Sequence changes in a nanobody against a TPR repeat-containing protein

The target is a TPR repeat-containing protein from Methanohalophilus, possibly a single domain of it: MEGMAAEKWFQLGFHAEYPEDKIRCYSRVLEVEKDSLIWDNEAIALVWTNKGIAHSDLTEYQEAIRCFDHALELDGNNPDIWYNRGIVYS
The binder is a nanobody, and both chains are numbered sequentially from the first residue shown; its starting sequence is: QVQLQESGGGLVEAGGSLRLSCLGSGLTSNFYFMGWFRQAPGKEREFVASIFSNFGLTNYADSVKGRFTISRDNAKNTVYLQMSSLKPEDTAVYYCAGGTPSGRDVWGQGTQVTVSS

Here is the predicted structure of the unmutated complex.
């Protein structure tokens, strides 16, 4: 069956205009993707990355770094995540 | 540079069908998430359908469930929206959008769908 709850929250976050709404939606994805057999580590890392970017847009840099570190735990050799993490310090 | 291009829009009678296509292009077109959104005149843009590339998981707005089908050809980096049983309220500009591994969103220019009664 579709992971409709997690996917619904993801598309809402993707489409949301404001970073606060993106954070709320992506946080819900991370809470409700309990059937992780459908959501692989790379997809979950992408959700953490997008949440981190939204935090960075709000200048919440400590929170952004924590999100990117979660993403790196799941996809540790991904240069895009390292790049996003590096931007926070610039 | 990564780009998305929609095609397949047009004028169709109520009850009819259309198939929209969204072609990704660029040096490294690698969308983990692709979706269709639409905007009717005077309304906010709304979600229609989405698909994750890695496991094919789909999601649909309630207003289109059972009438529209999203699908993806990863080899062609193309996503499709098969629209059936079209209604005048489906009239809108349809946009394709995708999420990349870097977290950047890419949006197409849109294709007009007009459903006459």
């Amino acid at each position: 069956m579709e992971g409709m709850a997690a996917e619904k929250w993801f598309q809402l976050g993707f489409h949301a205009e404001y970073p606060e709404d993106k954070i709320r939606c992506y946080s819900r994805v991370l809470e409700v993707e309990k059937d992780s057999l459908i959501w692989d580590n790379e997809a979950i890392a992408l959700v953490w990355t997008n949440k981190g970017i939204a935090h960075s847009d709000l200048t919440e840099y400590q929170e952004a770094i924590r999100c990117f570190d979660h993403a790196l735990e799941l996809d540790g050799n991904n240069p895009d995540i390292w790049y996003n993490r590096g931007i926070v310090y610039s | 540079q990564v780009q998305l291009q929609e095609s397949g829009g047009g004028l169709v009678e109520a009850g009819g069908s259309l198939r929209l296509s969204c072609l990704g292009s660029g040096l490294t077109s690698n969308f983990y998430f692709m979706g269709w959104f639409r905007q009717a005149p005077g309304k906010e843009r709304e979600f229609v359908a989405s698909i994750f590339s890695n496991f094919g998981l789909t999601n649909y707005a309630d207003s289109v469930k059972g009438r529209f089908t999203i699908s993806r050809d990863n080899a062609k980096n193309t996503v499709y929206l098969q629209m059936s049983s079209l209604k005048p309220e489906d009239t809108a500009v349809y946009y394709c959008a995708g999420g990349t591994p870097s977290g950047r969103d890419v949006w197409g220019q849109g294709t007009q769908v007009t459903v006459s009664s």
Every structure and every binding outcome described here is a computer prediction, not a laboratory measurement.

The starting design is the first parent. The first variant carries two replacements, Tyr32 to Phe in CDR1 and Pro101 to Tyr in CDR3. In the parent, Tyr32 rests against the target's Leu46, while Pro101 only grazes Leu46 and Asp80. Predicted affinity rises sharply, and both replacements are carried forward. Phe32 now reaches the target's Phe10, Trp39, Ala43 and Leu46, and Tyr101 sits against Glu42, although the binder's Phe55 loses Trp39 and Ala43. Losing the hydroxyl probably suits residue 32 to these largely nonpolar neighbors, but the two replacements came together and their shares cannot be separated.

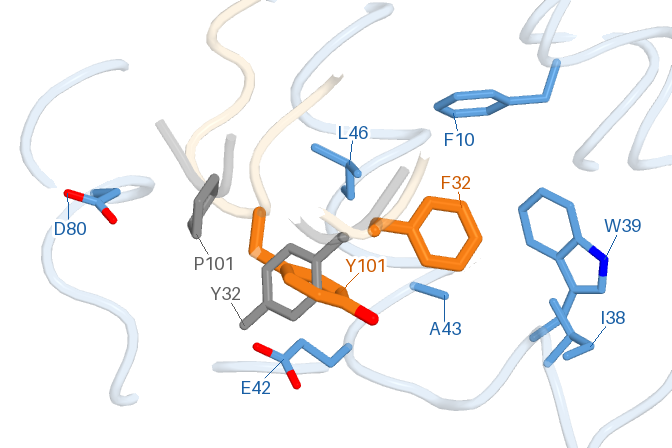
Tyr32 to Phe and Pro101 to Tyr, with old side chains gray, new ones orange and target residues, including Trp39, Glu42 and Leu46, blue. Only one of the repeated predictions is pictured each time, with dashes for its possible hydrogen bonds; the text counts only contacts that most of the models share.

The next variant changes one CDR2 residue, Ser53 to Ala. Ser53 has no lasting contact with the target in the parent. The replacement is expected to enhance affinity, and it joins the parent. Ala53 makes no lasting contact either, so the contacts do not explain the gain.

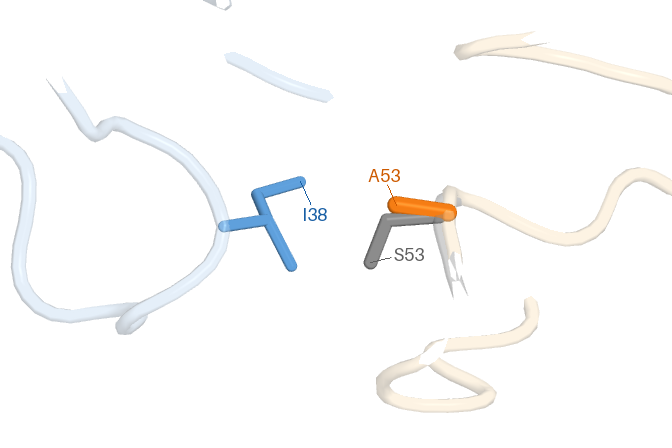
Ser53 to Ala, shown with the target's Ile38.

In CDR1, Phe33 to Trp comes next. The parent's Phe33 lies against Phe10, Gln11 and Phe14 of the target, in the middle of a helical surface rich in aromatic rings. Predicted affinity falls steeply, so the parent keeps Phe33. The model no longer settles on a dependable placement for the complex, which leaves no new contacts to read. Tryptophan is also aromatic but larger, so the likely problem is room rather than polarity.

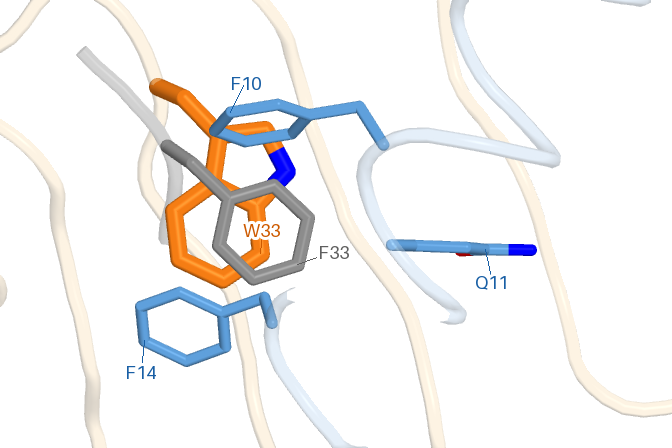
Phe33 to Trp, beside the target's Phe10, Gln11 and Phe14.

Two CDR3 replacements follow, Ser102 to Lys and Arg104 to Leu. Ser102 touches the target's Asp80, and its backbone hydrogen-bonds to Asn84; Arg104 has no lasting contact. The pair is expected to reduce affinity greatly, and neither replacement is kept. With no trustworthy pose for the variant, its contacts cannot explain the drop, and the pairing hides which replacement matters more.

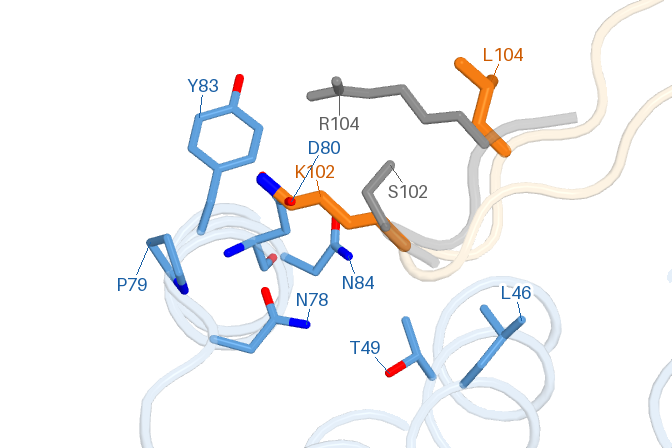
Ser102 to Lys and Arg104 to Leu, laid onto the parent's pose near the target's Asp80 and Asn84.

The next variant returns to the tyrosine gained earlier in CDR3, with Tyr101 to Trp. Tyr101 contacts Glu42 and Leu46 of the target. Predicted affinity is essentially unchanged, and the parent stays as it is. Trp101 keeps both contacts and adds Ala43. One aromatic side chain seems able to stand in for another here, and the extra contact brings no visible benefit.

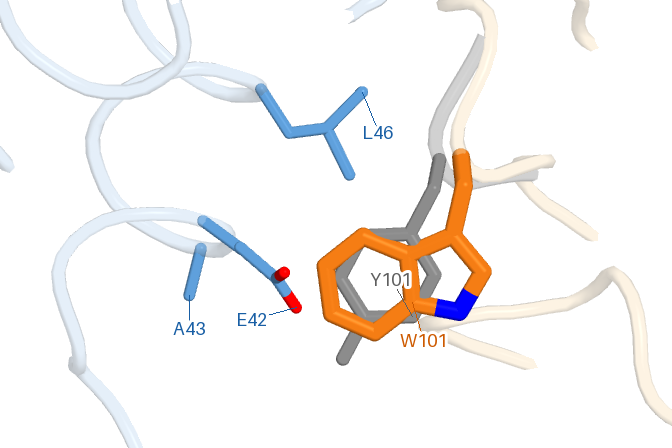
Tyr101 to Trp, against the target's Glu42, Ala43 and Leu46.

Now Phe32 to Glu in CDR1 is combined with Arg104 to Thr in CDR3. Phe32 touches Phe10, Ile38, Trp39, Ala43 and Leu46 of the target, whereas Arg104 has no steady partner. Predicted affinity drops by a large margin, and the parent is retained. The variant has no reliable pose. A negative charge is a poor match for the mostly nonpolar surroundings of residue 32, which may account for part of the loss, but the change at 104 could contribute too.

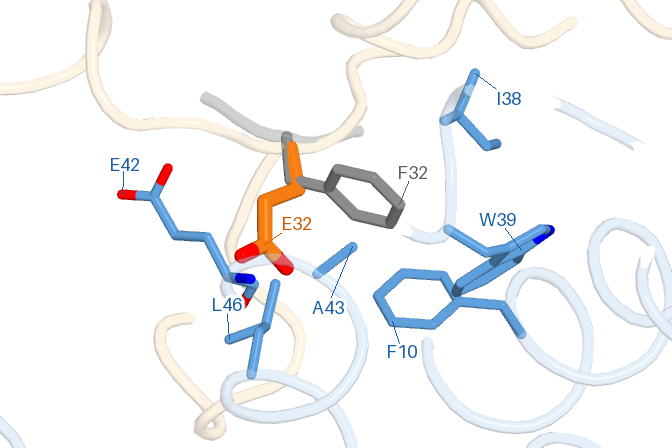
Phe32 to Glu, laid onto the parent's pose among the target's Phe10, Ile38, Trp39, Ala43 and Leu46.

Another pair joins Phe52 to Leu in CDR2 with Tyr101 to Arg in CDR3. Phe52 lies against the target's Glu7, Phe10 and Ile38, and Tyr101 against Glu42 and Leu46. The variant is expected to bind far less tightly, and both replacements are dropped. Leu52 contacts Glu7 and Trp39, while Arg101 forms a salt bridge with Glu42. Elsewhere, the binder's Arg45 loses its hydrogen bond to His15 and Trp107 loses its contact with the same residue. The new charge pairing apparently does not make up for the contacts lost, though the blame cannot be divided between the two replacements.

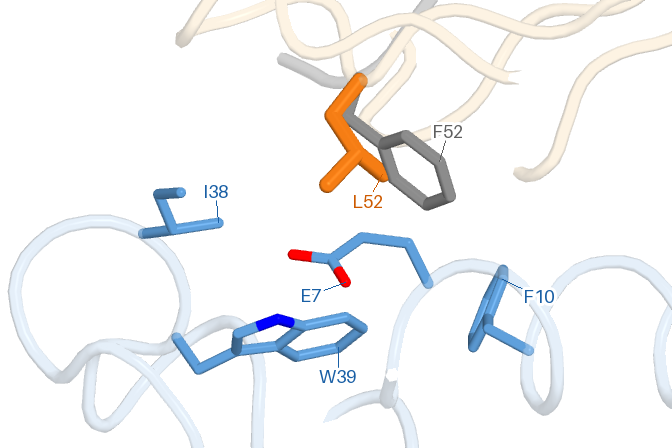
Phe52 to Leu, near the target's Glu7, Phe10, Ile38 and Trp39.

Two more CDR3 positions change together, Gly98 to Leu and Ser102 to Phe. Gly98 only brushes the target's Phe14; Ser102 contacts Asp80 and hydrogen-bonds through its backbone to Asn84. Predicted affinity decreases severely, leaving the parent unchanged. No pose is dependable enough to give contacts. A bulky nonpolar ring beside the charged Asp80 is a plausible part of the trouble, but the leucine may matter as well.

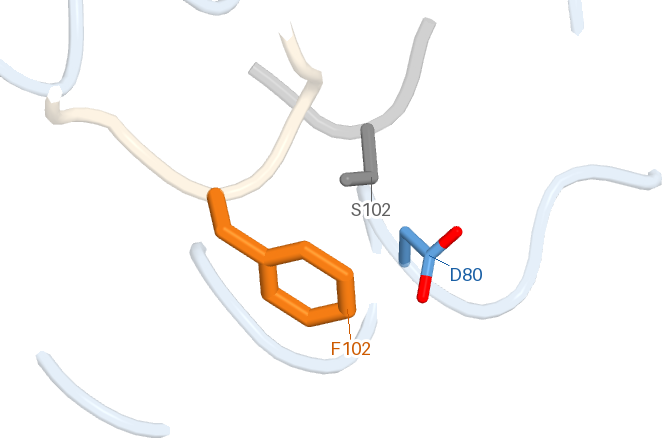
Ser102 to Phe, laid onto the parent's pose beside the target's Asp80.

Arg104 to Met is then tried alone. In the parent, Arg104 has no steady contact with the target. Even so, the replacement is expected to reduce affinity severely, and Arg104 stays. The model gives no confident arrangement for the variant. Nothing in the parent's contacts explains why this arginine matters so much to the prediction.

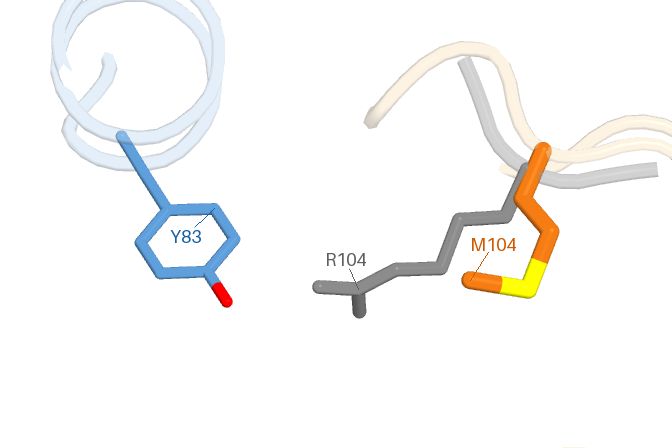
Arg104 to Met, laid onto the parent's pose with the target's Tyr83.

The following variant pairs Phe55 to Ile in CDR2 with Gly98 to Leu in CDR3. Phe55 touches the target's Leu37 and Ile38, and Gly98 makes only slight contact with Phe14. Again predicted affinity falls a long way, and neither replacement is adopted. Ile55 keeps Ile38 but loses Leu37, Leu98 still just brushes Phe14, and the binder's Asn54 gains a hydrogen bond to the backbone of Ile38. These modest shifts do not account for so large a fall.

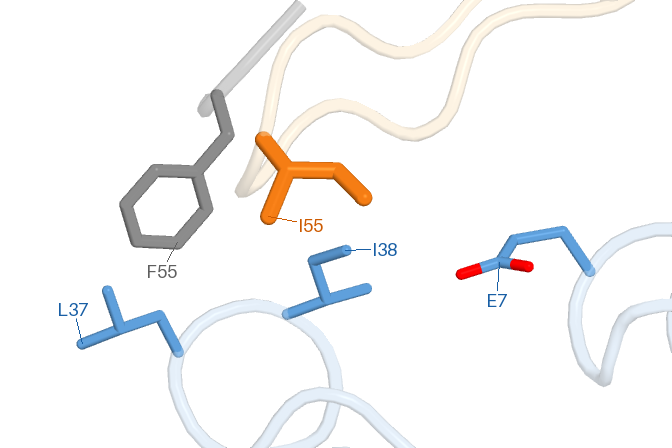
Phe55 to Ile, with the target's Glu7, Leu37 and Ile38.

Phe52 to Tyr and Tyr101 to His are the next pair. The parent's Phe52 contacts Glu7, Phe10 and Ile38 of the target, and Tyr101 contacts Glu42 and Leu46. The combination is expected to weaken binding substantially, so the parent stands. Tyr52 contacts Glu7, Phe10 and Trp39 and hydrogen-bonds to the backbone of Glu7, and the backbone of the binder's Arg45 gains a hydrogen bond to His15. His101, however, barely touches Leu46, Asn78 and Asp80. The weakened contact at 101 is a possible cause, but the pairing leaves this unproven.

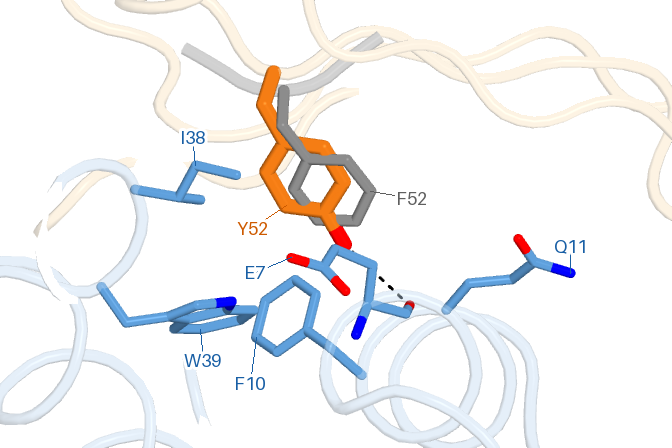
Phe52 to Tyr, facing the target's Glu7, Phe10, Gln11, Ile38 and Trp39.

Next come Phe32 to Ser in CDR1 and Asn59 to Asp in CDR2. Phe32 spans Phe10, Ile38, Trp39, Ala43 and Leu46 of the target, while Asn59 lightly touches Glu7. There is a large decrease in predicted affinity, and the parent keeps both original residues. No firm pose emerges. Serine is too small and polar to replace the broad nonpolar contact of phenylalanine, a likely contributor, though the new negative charge near Glu7 may also count.

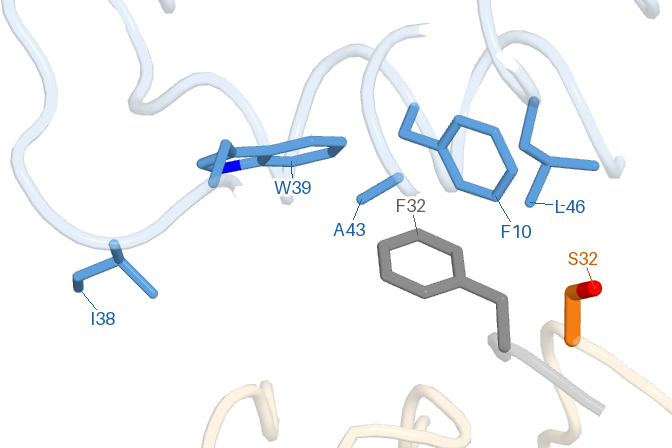
Phe32 to Ser, with the target's Phe10, Ile38, Trp39, Ala43 and Leu46.

A single CDR3 replacement follows, Gly99 to Asn. Gly99 has no side chain beyond a hydrogen and scarcely meets the target's Phe14. Predicted affinity increases, and Asn99 enters the parent. It now contacts Phe10, Phe14 and Leu46 and forms a hydrogen bond to Asn50. The likely gain is a side chain that fills space and also offers a polar group to a polar partner.

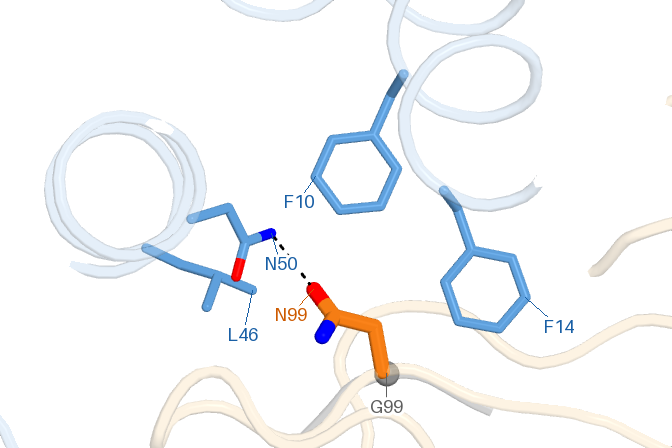
Gly99 to Asn, among the target's Phe10, Phe14, Leu46 and Asn50.

With that parent, Ser102 to Lys is tested on its own. Ser102 still contacts Asp80, with its backbone hydrogen-bonded to the target's Asn84. The replacement is expected to reduce affinity, and serine remains. Lys102 forms a salt bridge with Asp80, but the backbone bond to Asn84 is no longer seen. The added charge pairing probably does not repay that loss.

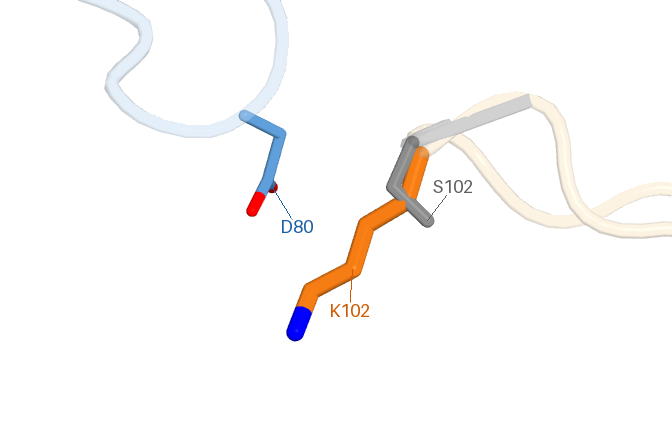
Ser102 to Lys, next to the target's Asp80.

The same position then receives the other long, positively charged side chain, Ser102 to Arg. The parent's contacts are again Asp80 and the backbone bond to Asn84. Predicted affinity falls once more, and the parent is unchanged. Arg102 also gains a salt bridge with Asp80 while the Asn84 bond disappears, which fits the same inference.

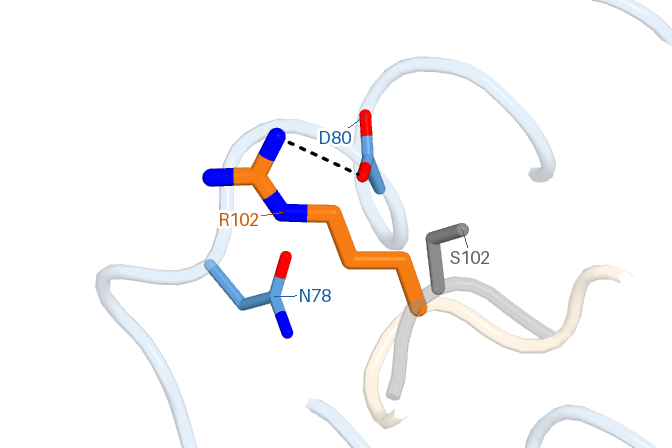
Ser102 to Arg, near the target's Asn78 and Asp80.

The last variant replaces Phe52 with Ile in CDR2. Phe52 now lies against the target's Glu7, Phe10 and Trp39. Predicted affinity holds about level, so the replacement is not carried forward. Ile52 keeps Glu7 and Trp39 but loses Phe10. A nonpolar side chain of moderate size seems sufficient here, even without the ring.

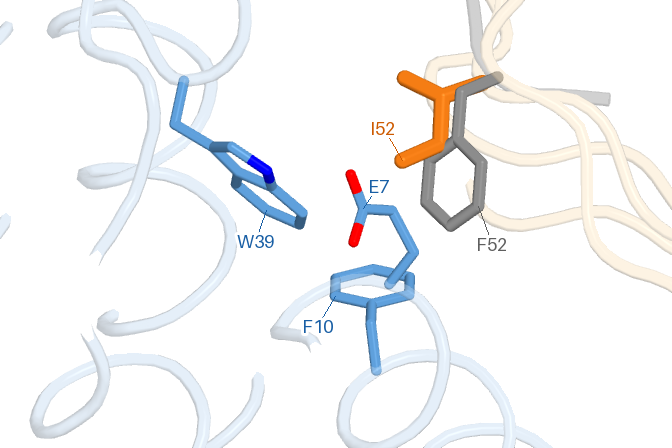
Phe52 to Ile, beside the target's Glu7, Phe10 and Trp39.

The best design overall is therefore the parent that carries Phe32, Ala53, Asn99 and Tyr101, with a predicted affinity far above that of the starting design: QVQLQESGGGLVEAGGSLRLSCLGSGLTSNFFFMGWFRQAPGKEREFVASIFANFGLTNYADSVKGRFTISRDNAKNTVYLQMSSLKPEDTAVYYCAGNTYSGRDVWGQGTQVTVSS

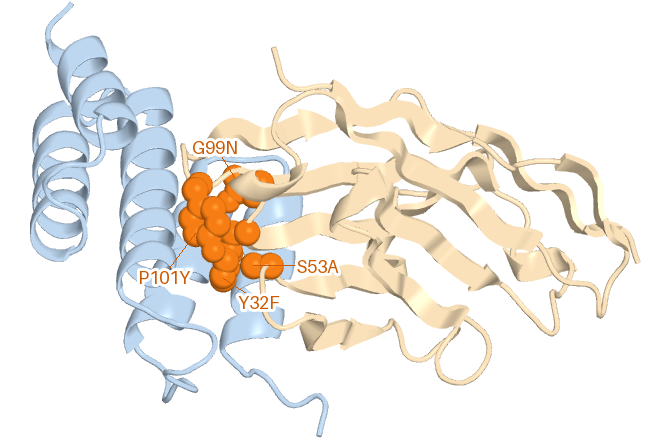
The whole complex, with the target pale blue, the nanobody pale orange and the side chains that differ from the start as orange spheres.

Taken together, the predictions favor a binder that sets nonpolar and aromatic side chains against the target's Phe10, Phe14, Trp39 and Leu46. Position 32 favors phenylalanine; glutamate and serine both accompany large losses, though always with a second replacement. Position 33 favors phenylalanine over the larger tryptophan. Position 52 tolerates isoleucine, while leucine and tyrosine were tried only alongside changes at 101. That position appears to want an aromatic ring near Glu42, since tyrosine and tryptophan are predicted to do equally well, whereas arginine and histidine appear only in losing pairs.

At 99, asparagine is favored for combining nonpolar contact with a hydrogen bond to Asn50. At 102, small serine is favored, with its backbone bonded to Asn84; lysine and arginine are each predicted to be worse despite pairing with Asp80. Arg104 is best kept, although its role is unexplained, and leucine at 98 is best avoided with some doubt, because it was never tested alone. Alanine at 53 is favored, also without a visible reason. Among residues never varied, Arg45 and Trp107 meet His15, and Asp105 forms a salt bridge with Lys22 in the final model, so they are sensible ones to preserve. The broader caution is that a new charge or an extra contact does not by itself improve the prediction if it costs an interaction already in place.